The binder covers one face of a β-sheet in the DcrB-related protein from Serratia fonticola, together with a helix and a protruding loop at its edges. This surface mixes small polar side chains with aliphatic and aromatic ones. The binder is a 64-residue miniprotein with three helices.

Target sequence: MYVINEGTLEMPENWQDETMNALIAQDNSGLNIVITRLTLPFATDREAFYQQTISQFRDNLKKYQENDYRVISLADEPAHLLDYRWQSPEGRIDQVAVMQIRGNQLITFTLSSSKGMSAGQKERMLAYILTFKPHAQDPITENQR

Starting binder: SLMDRLYEILEKVIEDFEEKGIEVTSDQKTAMISVIQQYLIVYPQMSPEELERKIRRALEKLLR

Computed backbone of the complex, before any changes:
């Protein structure tokens, strides 16, 4: 069973869900949340994959400046939080990335602003991200024989 | 470099949309950057051609 905003439908076997979500604030704050669901390349050691991914942020983003890194609880499971800023093509951008492997996918909630983010904004928006509740019917994992 | 790839992909996709008469706002560009960023970070070993196609598909879904 595959769930979209408008309802549900049956999902063929061996199809990959590549859906992305963008939630853009309408209050001129410049805030947005992007949700990505990226399939892991192989059966991967989870901790090694988290650390490799974090290293990619640190090593490759232009003028990367990390404010915080923590392991938090998201839907009763560990998630890795990076709080940072870097020089994007559209200027300096503040981001908080909350990353969690679920089944064979990395689910990432990326909070961004090109107008900066106060600690209060980060706290409020993180509280919204933390309301995430996985669906039992969510097709994020291989779950049949 | 990762940054060079990100700049190139972003520019190409924006140009394609504008050629089709679809204006890309500053807020949409920021969201596109987040998507491109995730693909480049998560798939460092995927061939450049395949990765760009996946990113283009994702960005087209994001904007319409």
């Amino acid at each position: 069973m595959y769930v979209i905003n408008e309802g549900t439908l049956e999902m063929p076997e061996n199809w990959q869900d590549e859906t992305m979500n963008a939630l853009i604030a309408q209050d001129n704050s410049g805030l947005n949340i992007v949700i990505t669901r990226l399939t892991l390349p192989f059966a991967t050691d989870r901790e090694a994959f988290y650390q490799q991914t974090i290293s990619q942020f640190r090593d490759n983003l232009k003028k990367y400046q990390e404010n915080d890194y923590r392991v938090i609880s998201l839907a009763d499971e560990p998630a890795h939080l990076l709080d940072y800023r870097w020089q994007s093509p559209e200027g300096r951008i503040d981001q908080v990335a909350v990353m969690q492997i679920r089944g064979n996918q990395l689910i990432t909630f990326t909070l961004s602003s090109s107008k900066g983010m106060s600690a209060g904004q980060k706290e409020r928006m993180l509280a919204y991200i933390l309301t995430f509740k996985p669906h039992a019917q969510d097709p994020i994992t291989e779950n049949q024989r | 470099s990762l940054m060079d790839r990100l700049y190139e992909i972003l520019e190409k996709v924006i140009e394609d949309f504008e050629e089709k008469g679809i204006e890309v706002t500053s807020d949409q560009k920021t969201a596109m950057i987040s998507v491109i960023q995730q693909y480049l970070i998560v798939y460092p070993q995927m061939s450049p051609e395949e990765l760009e196609r996946k990113i283009r598909r994702a960005l087209e879904k994001l904007l319409r």

All structures and outcomes here come from computation, so every statement about binding is a prediction rather than a measurement. Each variant is built on the current lead, initially the starting binder, and compared with it.

## Variant 1: positions 31 and 54

With A to R at position 31 and K to R at position 54, predicted affinity decreases. Binder A31 only grazes the sheet, whereas R31 lies against target I24, N32 and V34. R54 merely brushes target E18. Meanwhile, binder D27 loses target I24, and binder Q37 loses its hydrogen bond to target Y84. Arginine's new contacts may come at its neighbours' expense.

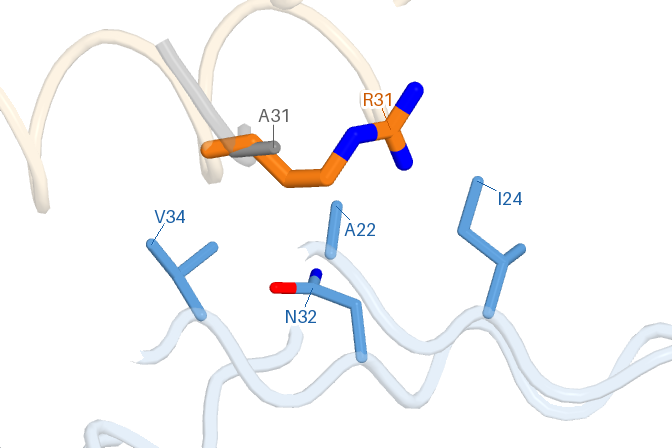
A to R at position 31 near target A22, I24, N32 and V34, with the old side chain gray, the new one orange and target residues blue. Only one of the repeated predictions is pictured each time, with dashes for its possible hydrogen bonds; the text follows the consensus of the predictions, so the two can differ.

## Variant 2: positions 34, 43 and 44

Replacing S to L at position 34, Y to F at position 43 and P to T at position 44 makes predicted affinity fall sharply. No reliable bound structure emerges, so only the old contacts are known. Binder S34 hydrogen-bonds to target Q95 and S112, Y43 bonds to the backbone of target T39, and P44 rests on target Q56. Removing both hydroxyls could be costly, as could freeing a loop from proline's restraint.

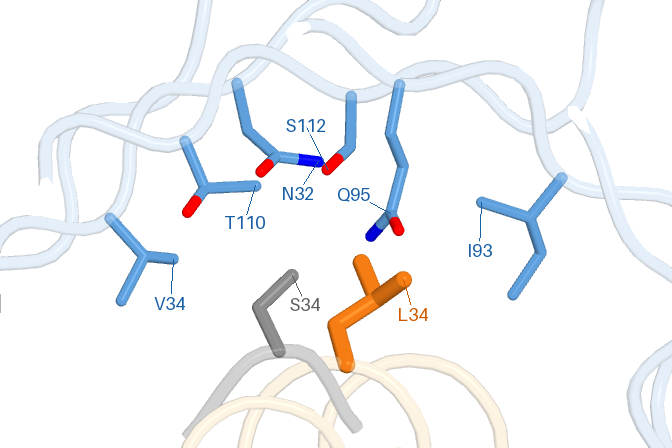
S to L at position 34, with target V34, Q95, T110 and S112.

## Variant 3: positions 37 and 44

This variant, Q to N at position 37 with P to A at position 44, ranks lower. Binder Q37 hydrogen-bonds to target Y84 and Q95 and leans on target W86. N37, one carbon shorter, keeps the Q95 bond and meets target F57, but apparently cannot reach Y84. A44 also gives up proline's contact with target Q56.

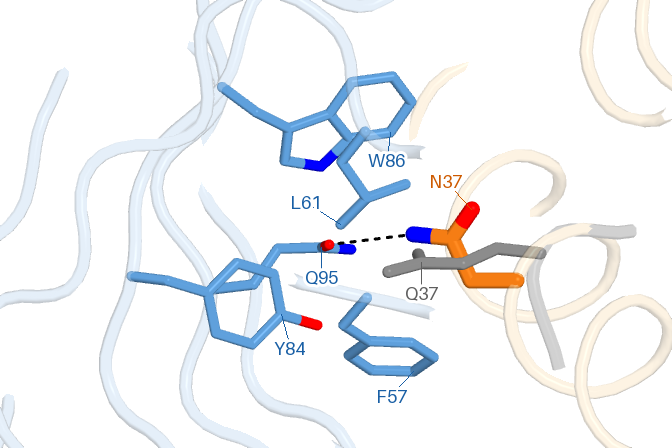
Q to N at position 37, with target F57, Y84, W86 and Q95.

## Variant 4: positions 43 and 54

Y to N at position 43 plus K to E at position 54 is predicted to be strongly deleterious. Binder Y43 covers target L38 and bonds to the target T39 backbone, and N43 does neither. Binder Q38 also loses its bond to target T108. Neither K54 nor E54 holds a lasting contact, so the missing tyrosine is the likelier cause, although the charge reversal may contribute.

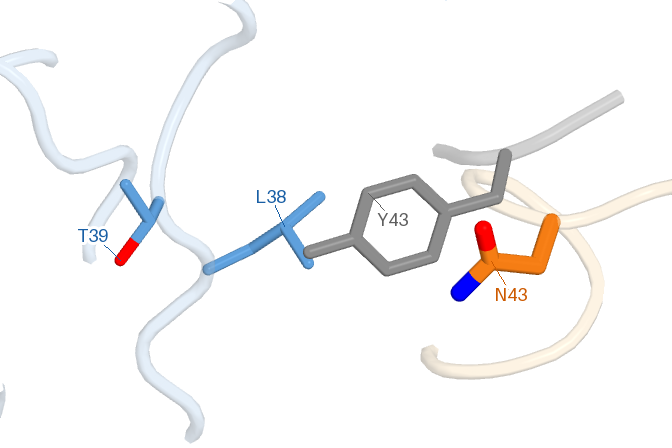
Y to N at position 43, with target L38 and T39.

## Variant 5: positions 30, 42 and 57

Predicted affinity falls with T to E at position 30, V to Q at position 42 and R to M at position 57. Binder E30 gains a hydrogen bond to target S114. Q42 keeps valine's contact with target L38 and adds bonds to target T36 and T108, while position 57 stays clear of the target. However, binder S34 loses target V34 and its bond to target Q95. The new polar groups may not repay that loss and the cost of shedding their water.

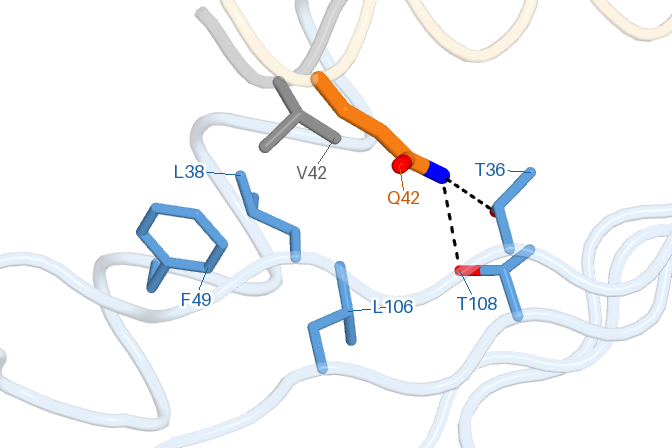
V to Q at position 42, with target T36, L38, F49 and T108.

## Variant 6: positions 28 and 29

Together, Q to Y at position 28 and K to R at position 29 are predicted to be neutral. Binder Y28 lies more fully against target I24 than glutamine does, and R29 turns lysine's contact with target E90 into a salt bridge. Such contacts at the rim probably add little because water competes for them. The starting binder remains the current lead.

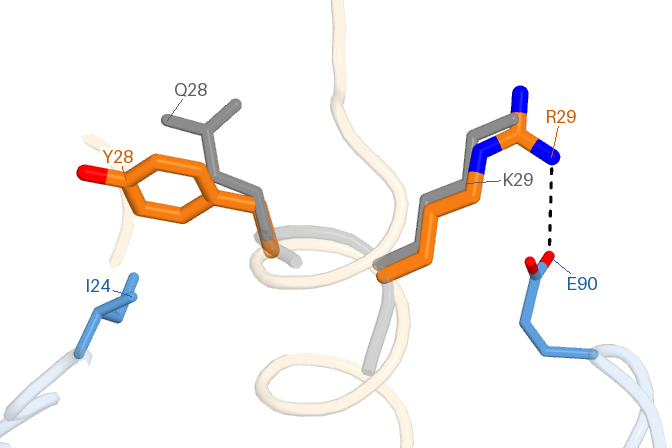
Q to Y at position 28 and K to R at position 29, with target I24 and E90.

## Variant 7: positions 2, 27 and 33

The combination of L to A at position 2, D to E at position 27 and I to M at position 33 ranks much lower. Binder A2 still meets target N60, and E27 keeps target I24 while adding a backbone hydrogen bond with target N32. Binder I33 nestles against target W86, S88, P89 and E90, but M33 trades W86 and P89 for target I93. Binder L6 and L10 lose P89 too, suggesting a loosened grip on that loop.

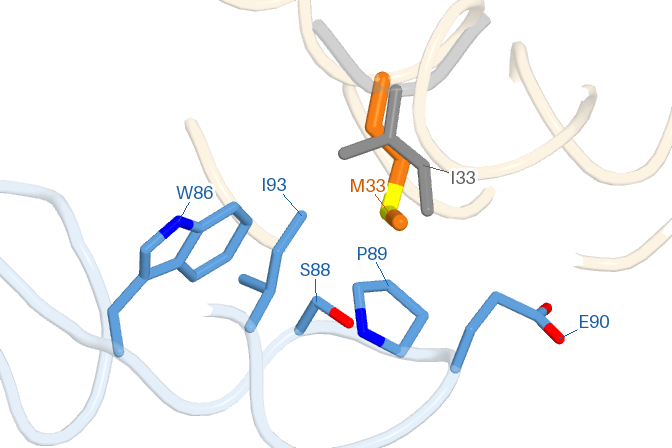
I to M at position 33, with target W86, S88, P89, E90 and I93.

## Variant 8: positions 7 and 31

Y to M at position 7 and A to G at position 31 bring a large drop in predicted affinity. Binder M7 touches target P89 as tyrosine does, and G31, like alanine, only skims the sheet. Binder L10 loses P89 and binder M3 shifts toward it, but these changes hardly explain so large an effect. Glycine might destabilize the second helix.

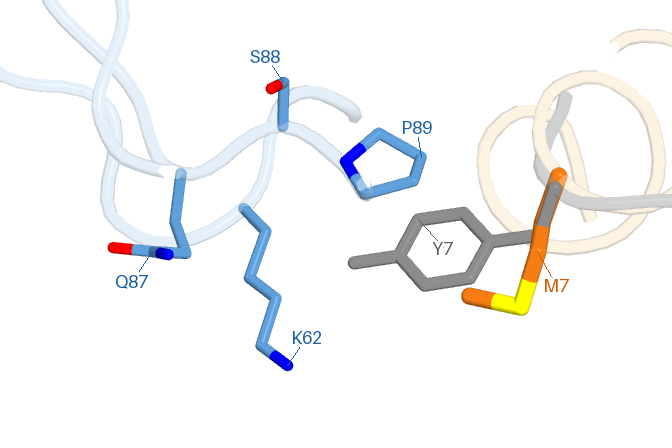
Y to M at position 7, with target K62, Q87, S88 and P89.

## Variant 9: positions 34 and 61

With S to T at position 34 and K to R at position 61, predicted affinity increases. Binder T34 retains serine's contact with target V34 and its bond to target Q95, loses the bond to target S112, and gains contact with target T110. Its methyl plausibly fills a small gap while its hydroxyl stays paired. R61 only grazes target E18, and binder L6 picks up target W86. Both replacements enter the current lead.

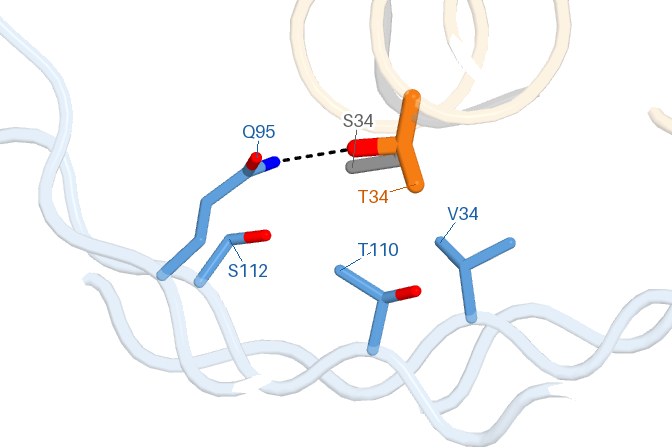
S to T at position 34, with target V34, Q95, T110 and S112.

## Variant 10: positions 3, 7 and 42

Predicted affinity decreases steeply after M to L at position 3, Y to W at position 7 and V to I at position 42. Binder M3 reaches target K62 and W86, whereas L3 makes no lasting contact. W7 adds W86 to tyrosine's contact with target P89, but binder L6 loses both. I42 meets target L38 just as valine does. The damage seems to lie along the first helix, where tryptophan may crowd its neighbours.

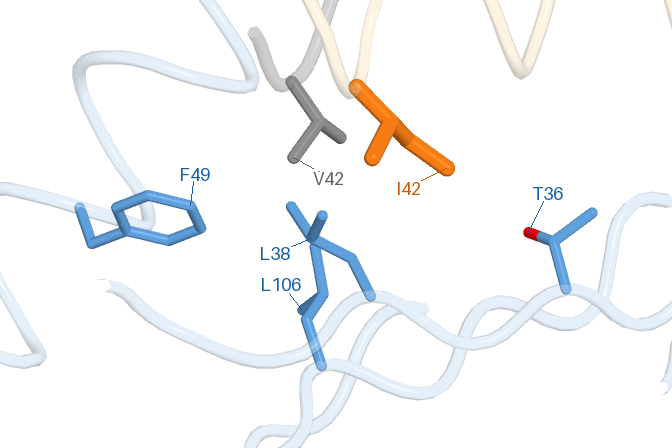
V to I at position 42, with target T36, L38, F49 and L106.

## Variant 11: positions 31 and 38

A to M at position 31 with Q to M at position 38 leaves predicted affinity about the same. Binder M31 extends beyond alanine's reach to lie on target I24, N32 and V34. M38 still touches target T108 but lacks glutamine's hydrogen bond to it and its contact with target T36. Gains and losses may cancel, or both may be small. Neither replacement is kept.

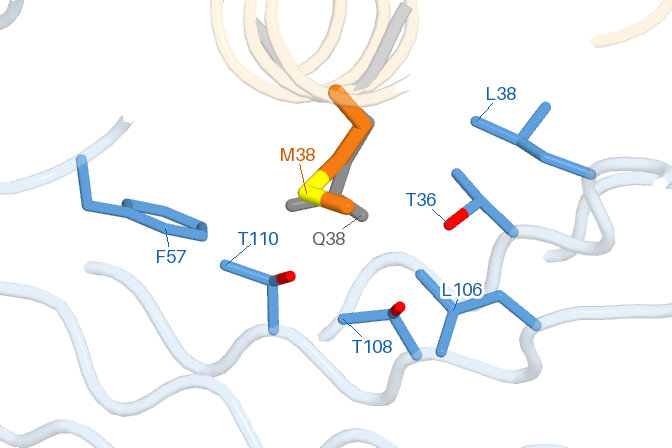
Q to M at position 38, with target T36, L38, F57 and T108.

## Variant 12: positions 27, 30 and 34

Making D to A at position 27, T to Q at position 30 and T to N at position 34 is predicted to be highly deleterious. Binder A27 keeps target I24, and Q30 bonds to target S114. N34 bonds to target Q95 and S112, as the original serine does, but lacks threonine's contact with target T110. Hydrogen bonds increase, so the cost may instead come from fitting bulkier polar groups against the sheet.

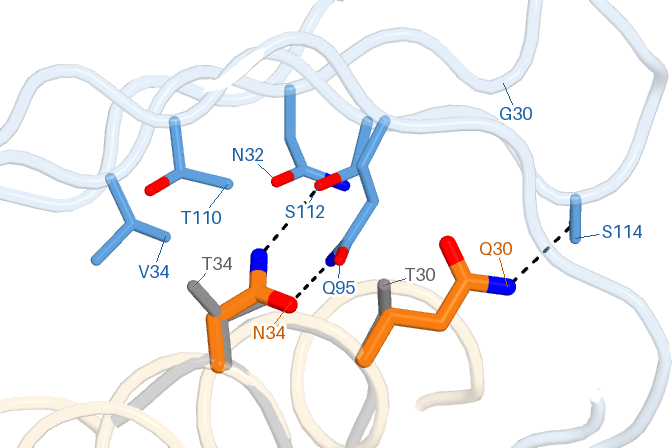
T to Q at position 30 and T to N at position 34, with target Q95, T110, S112 and S114.

## Variant 13: positions 2, 30 and 47

Predicted affinity rises with L to F at position 2, T to I at position 30 and S to D at position 47. Binder F2 keeps leucine's contact with target N60 and also reaches target L61. Where T30 only brushes the target, I30 sits against target E90 and I93. Position 47 stays out of contact. Extra nonpolar burial is a reasonable explanation, though the credit cannot be divided. All three replacements join the current lead.

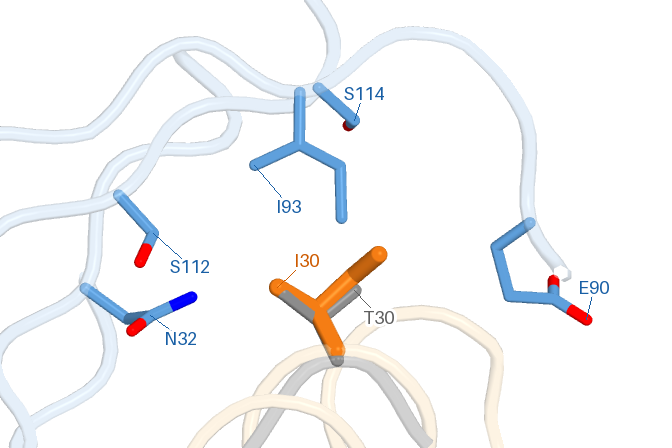
T to I at position 30, with target E90, I93, S112 and S114.

## Variant 14: positions 30 and 38

I to L at position 30 and Q to M at position 38 give a variant that ranks about level with the current lead. Binder L30 keeps target I93 but exchanges target E90 for S112 and S113. M38 again forfeits the bond to target T108, this time reaching target F57. Either aliphatic shape seems acceptable at position 30. The current lead stays unchanged.

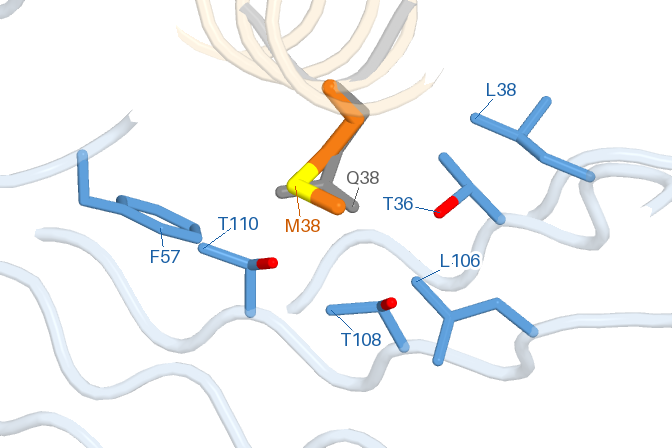
Q to M at position 38, with target T36, F57, T108 and T110.

## Variant 15: positions 37, 38 and 41

With Q to Y at position 37, Q to T at position 38 and I to T at position 41, the design ranks far lower. Binder Y37 preserves the bonds to target Y84 and Q95 and adds contact with target F57 and W86. T38 is too short to retain target T108. T41 keeps isoleucine's partners, target T53, Q56 and F57, and adds a backbone bond with Q56. Shrinking positions 38 and 41 may leave gaps, or tyrosine may be too bulky.

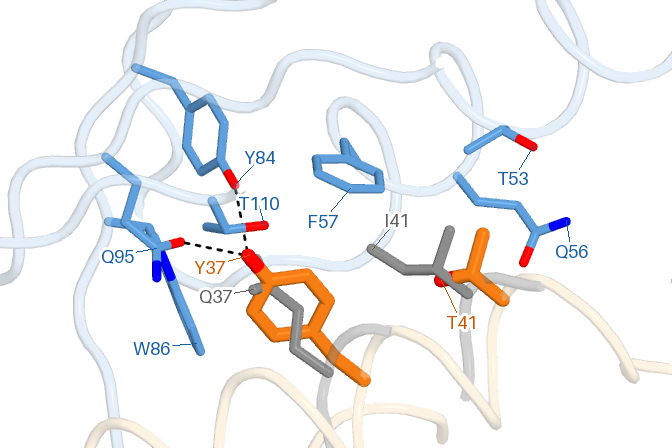
Q to Y at position 37 and I to T at position 41, with target Q56, F57, Y84, W86 and Q95.

## Variant 16: positions 3 and 34

M to N at position 3 and T to H at position 34 cause a large fall in predicted affinity. Binder N3 keeps target K62 but trades target W86 for a bond to the target Q87 backbone. H34 bonds to target Q95 and S112 yet loses threonine's fit against target V34 and T110. Binder L6, L10 and K29 also lose contacts around the target's loop. Polar bonds again appear to substitute poorly for close nonpolar fit.

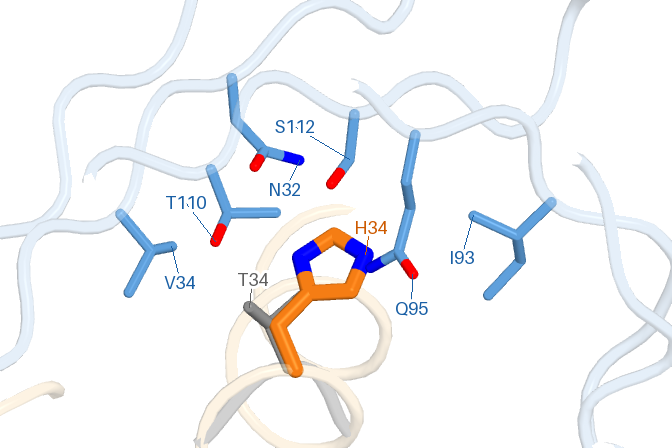
T to H at position 34, with target V34, Q95, T110 and S112.

## Variant 17: positions 29, 37 and 43

The set of K to A at position 29, Q to H at position 37 and Y to R at position 43 is predicted to be severely deleterious. Binder A29 still touches target E90. H37 lies against target W86 without glutamine's bonds to target Y84 and Q95, and R43 abandons target L38 and T39 to bond with target Q56. Binder F2 also loses its contacts. Disrupting the anchors at positions 37 and 43 together probably accounts for much of the drop.

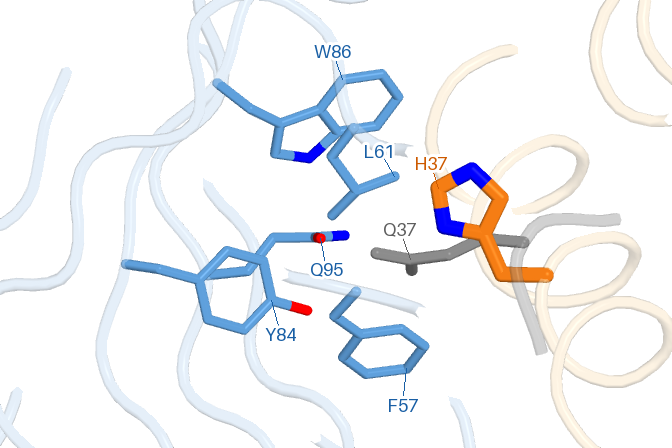
Q to H at position 37, with target F57, Y84, W86 and Q95.

## Variant 18: positions 7 and 38

Predicted affinity holds roughly steady with Y to A at position 7 and Q to M at position 38. Binder A7 still touches target P89, although binder L10 and I33 lose it. M38 again meets target F57 and T108 without a hydrogen bond. The ring at position 7 looks dispensable, which strengthens the suspicion that glycine contributes to the drop in variant 8. Neither replacement is adopted.

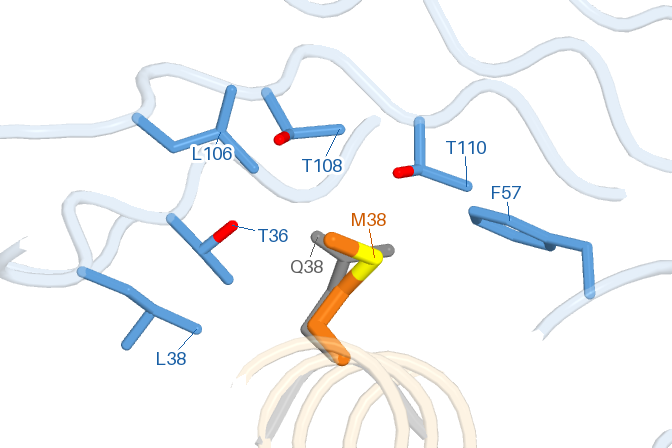
Q to M at position 38, with target L38, F57, L106 and T108.

## Variant 19: positions 39 and 42

Y to F at position 39 combined with V to S at position 42 ranks lower. Binder F39 preserves tyrosine's contacts with target M20 and L38. S42 only grazes target L38, F49 and L106, whereas valine sits firmly on L38, and binder Q38 loses its bond to target T108. A small polar group facing this greasy patch is the more likely cause.

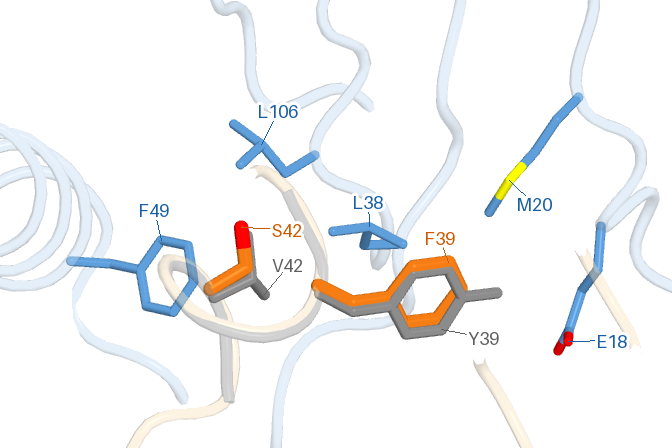
Y to F at position 39 and V to S at position 42, with target M20, L38, F49 and L106.

## The resulting design

The best design overall is variant 13, which carries F2, I30, T34, D47 and R61. It ranks higher than the starting binder, and its interface is predicted with confidence.

Final binder: SFMDRLYEILEKVIEDFEEKGIEVTSDQKIAMITVIQQYLIVYPQMDPEELERKIRRALERLLR

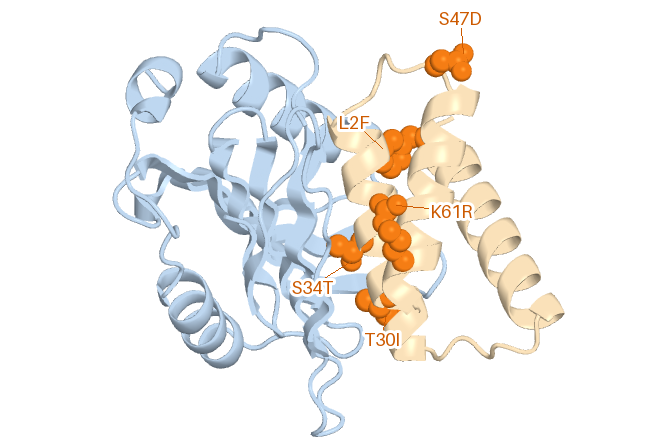
The final complex, with the target pale blue, the binder pale orange and side chains that differ from the start as orange spheres.

## What the predictions favor

Every variant combines replacements, so these preferences are inferred. The binder's second helix carries most of the interface. The predictions favor a small hydroxyl-bearing residue at position 34, preferably threonine, facing target V34, Q95 and T110. They favor glutamine at 37 to bridge target Y84 and Q95. Nonpolar side chains surround these: isoleucine or leucine at 30 against target I93, isoleucine at 33 against the target W86 to E90 loop, isoleucine at 41 against the target helix, and valine at 42 on target L38. Position 38 accepts glutamine or methionine, both long enough to reach target T108.

At the edges, the predictions favor binder Y43, which covers target L38 and bonds to the target T39 backbone, and an aromatic residue at 39 over target M20. In the first helix, they favor F2 near target L61, with M3 and L6 on target W86.

The changes to avoid are larger residues at binder position 34, polar ones at 30 or 42, glycine at 31, and anything that displaces Q37 or Y43 or loosens the hold on the target's loop. Added hydrogen bonds alone are a poor guide to predicted affinity on this surface.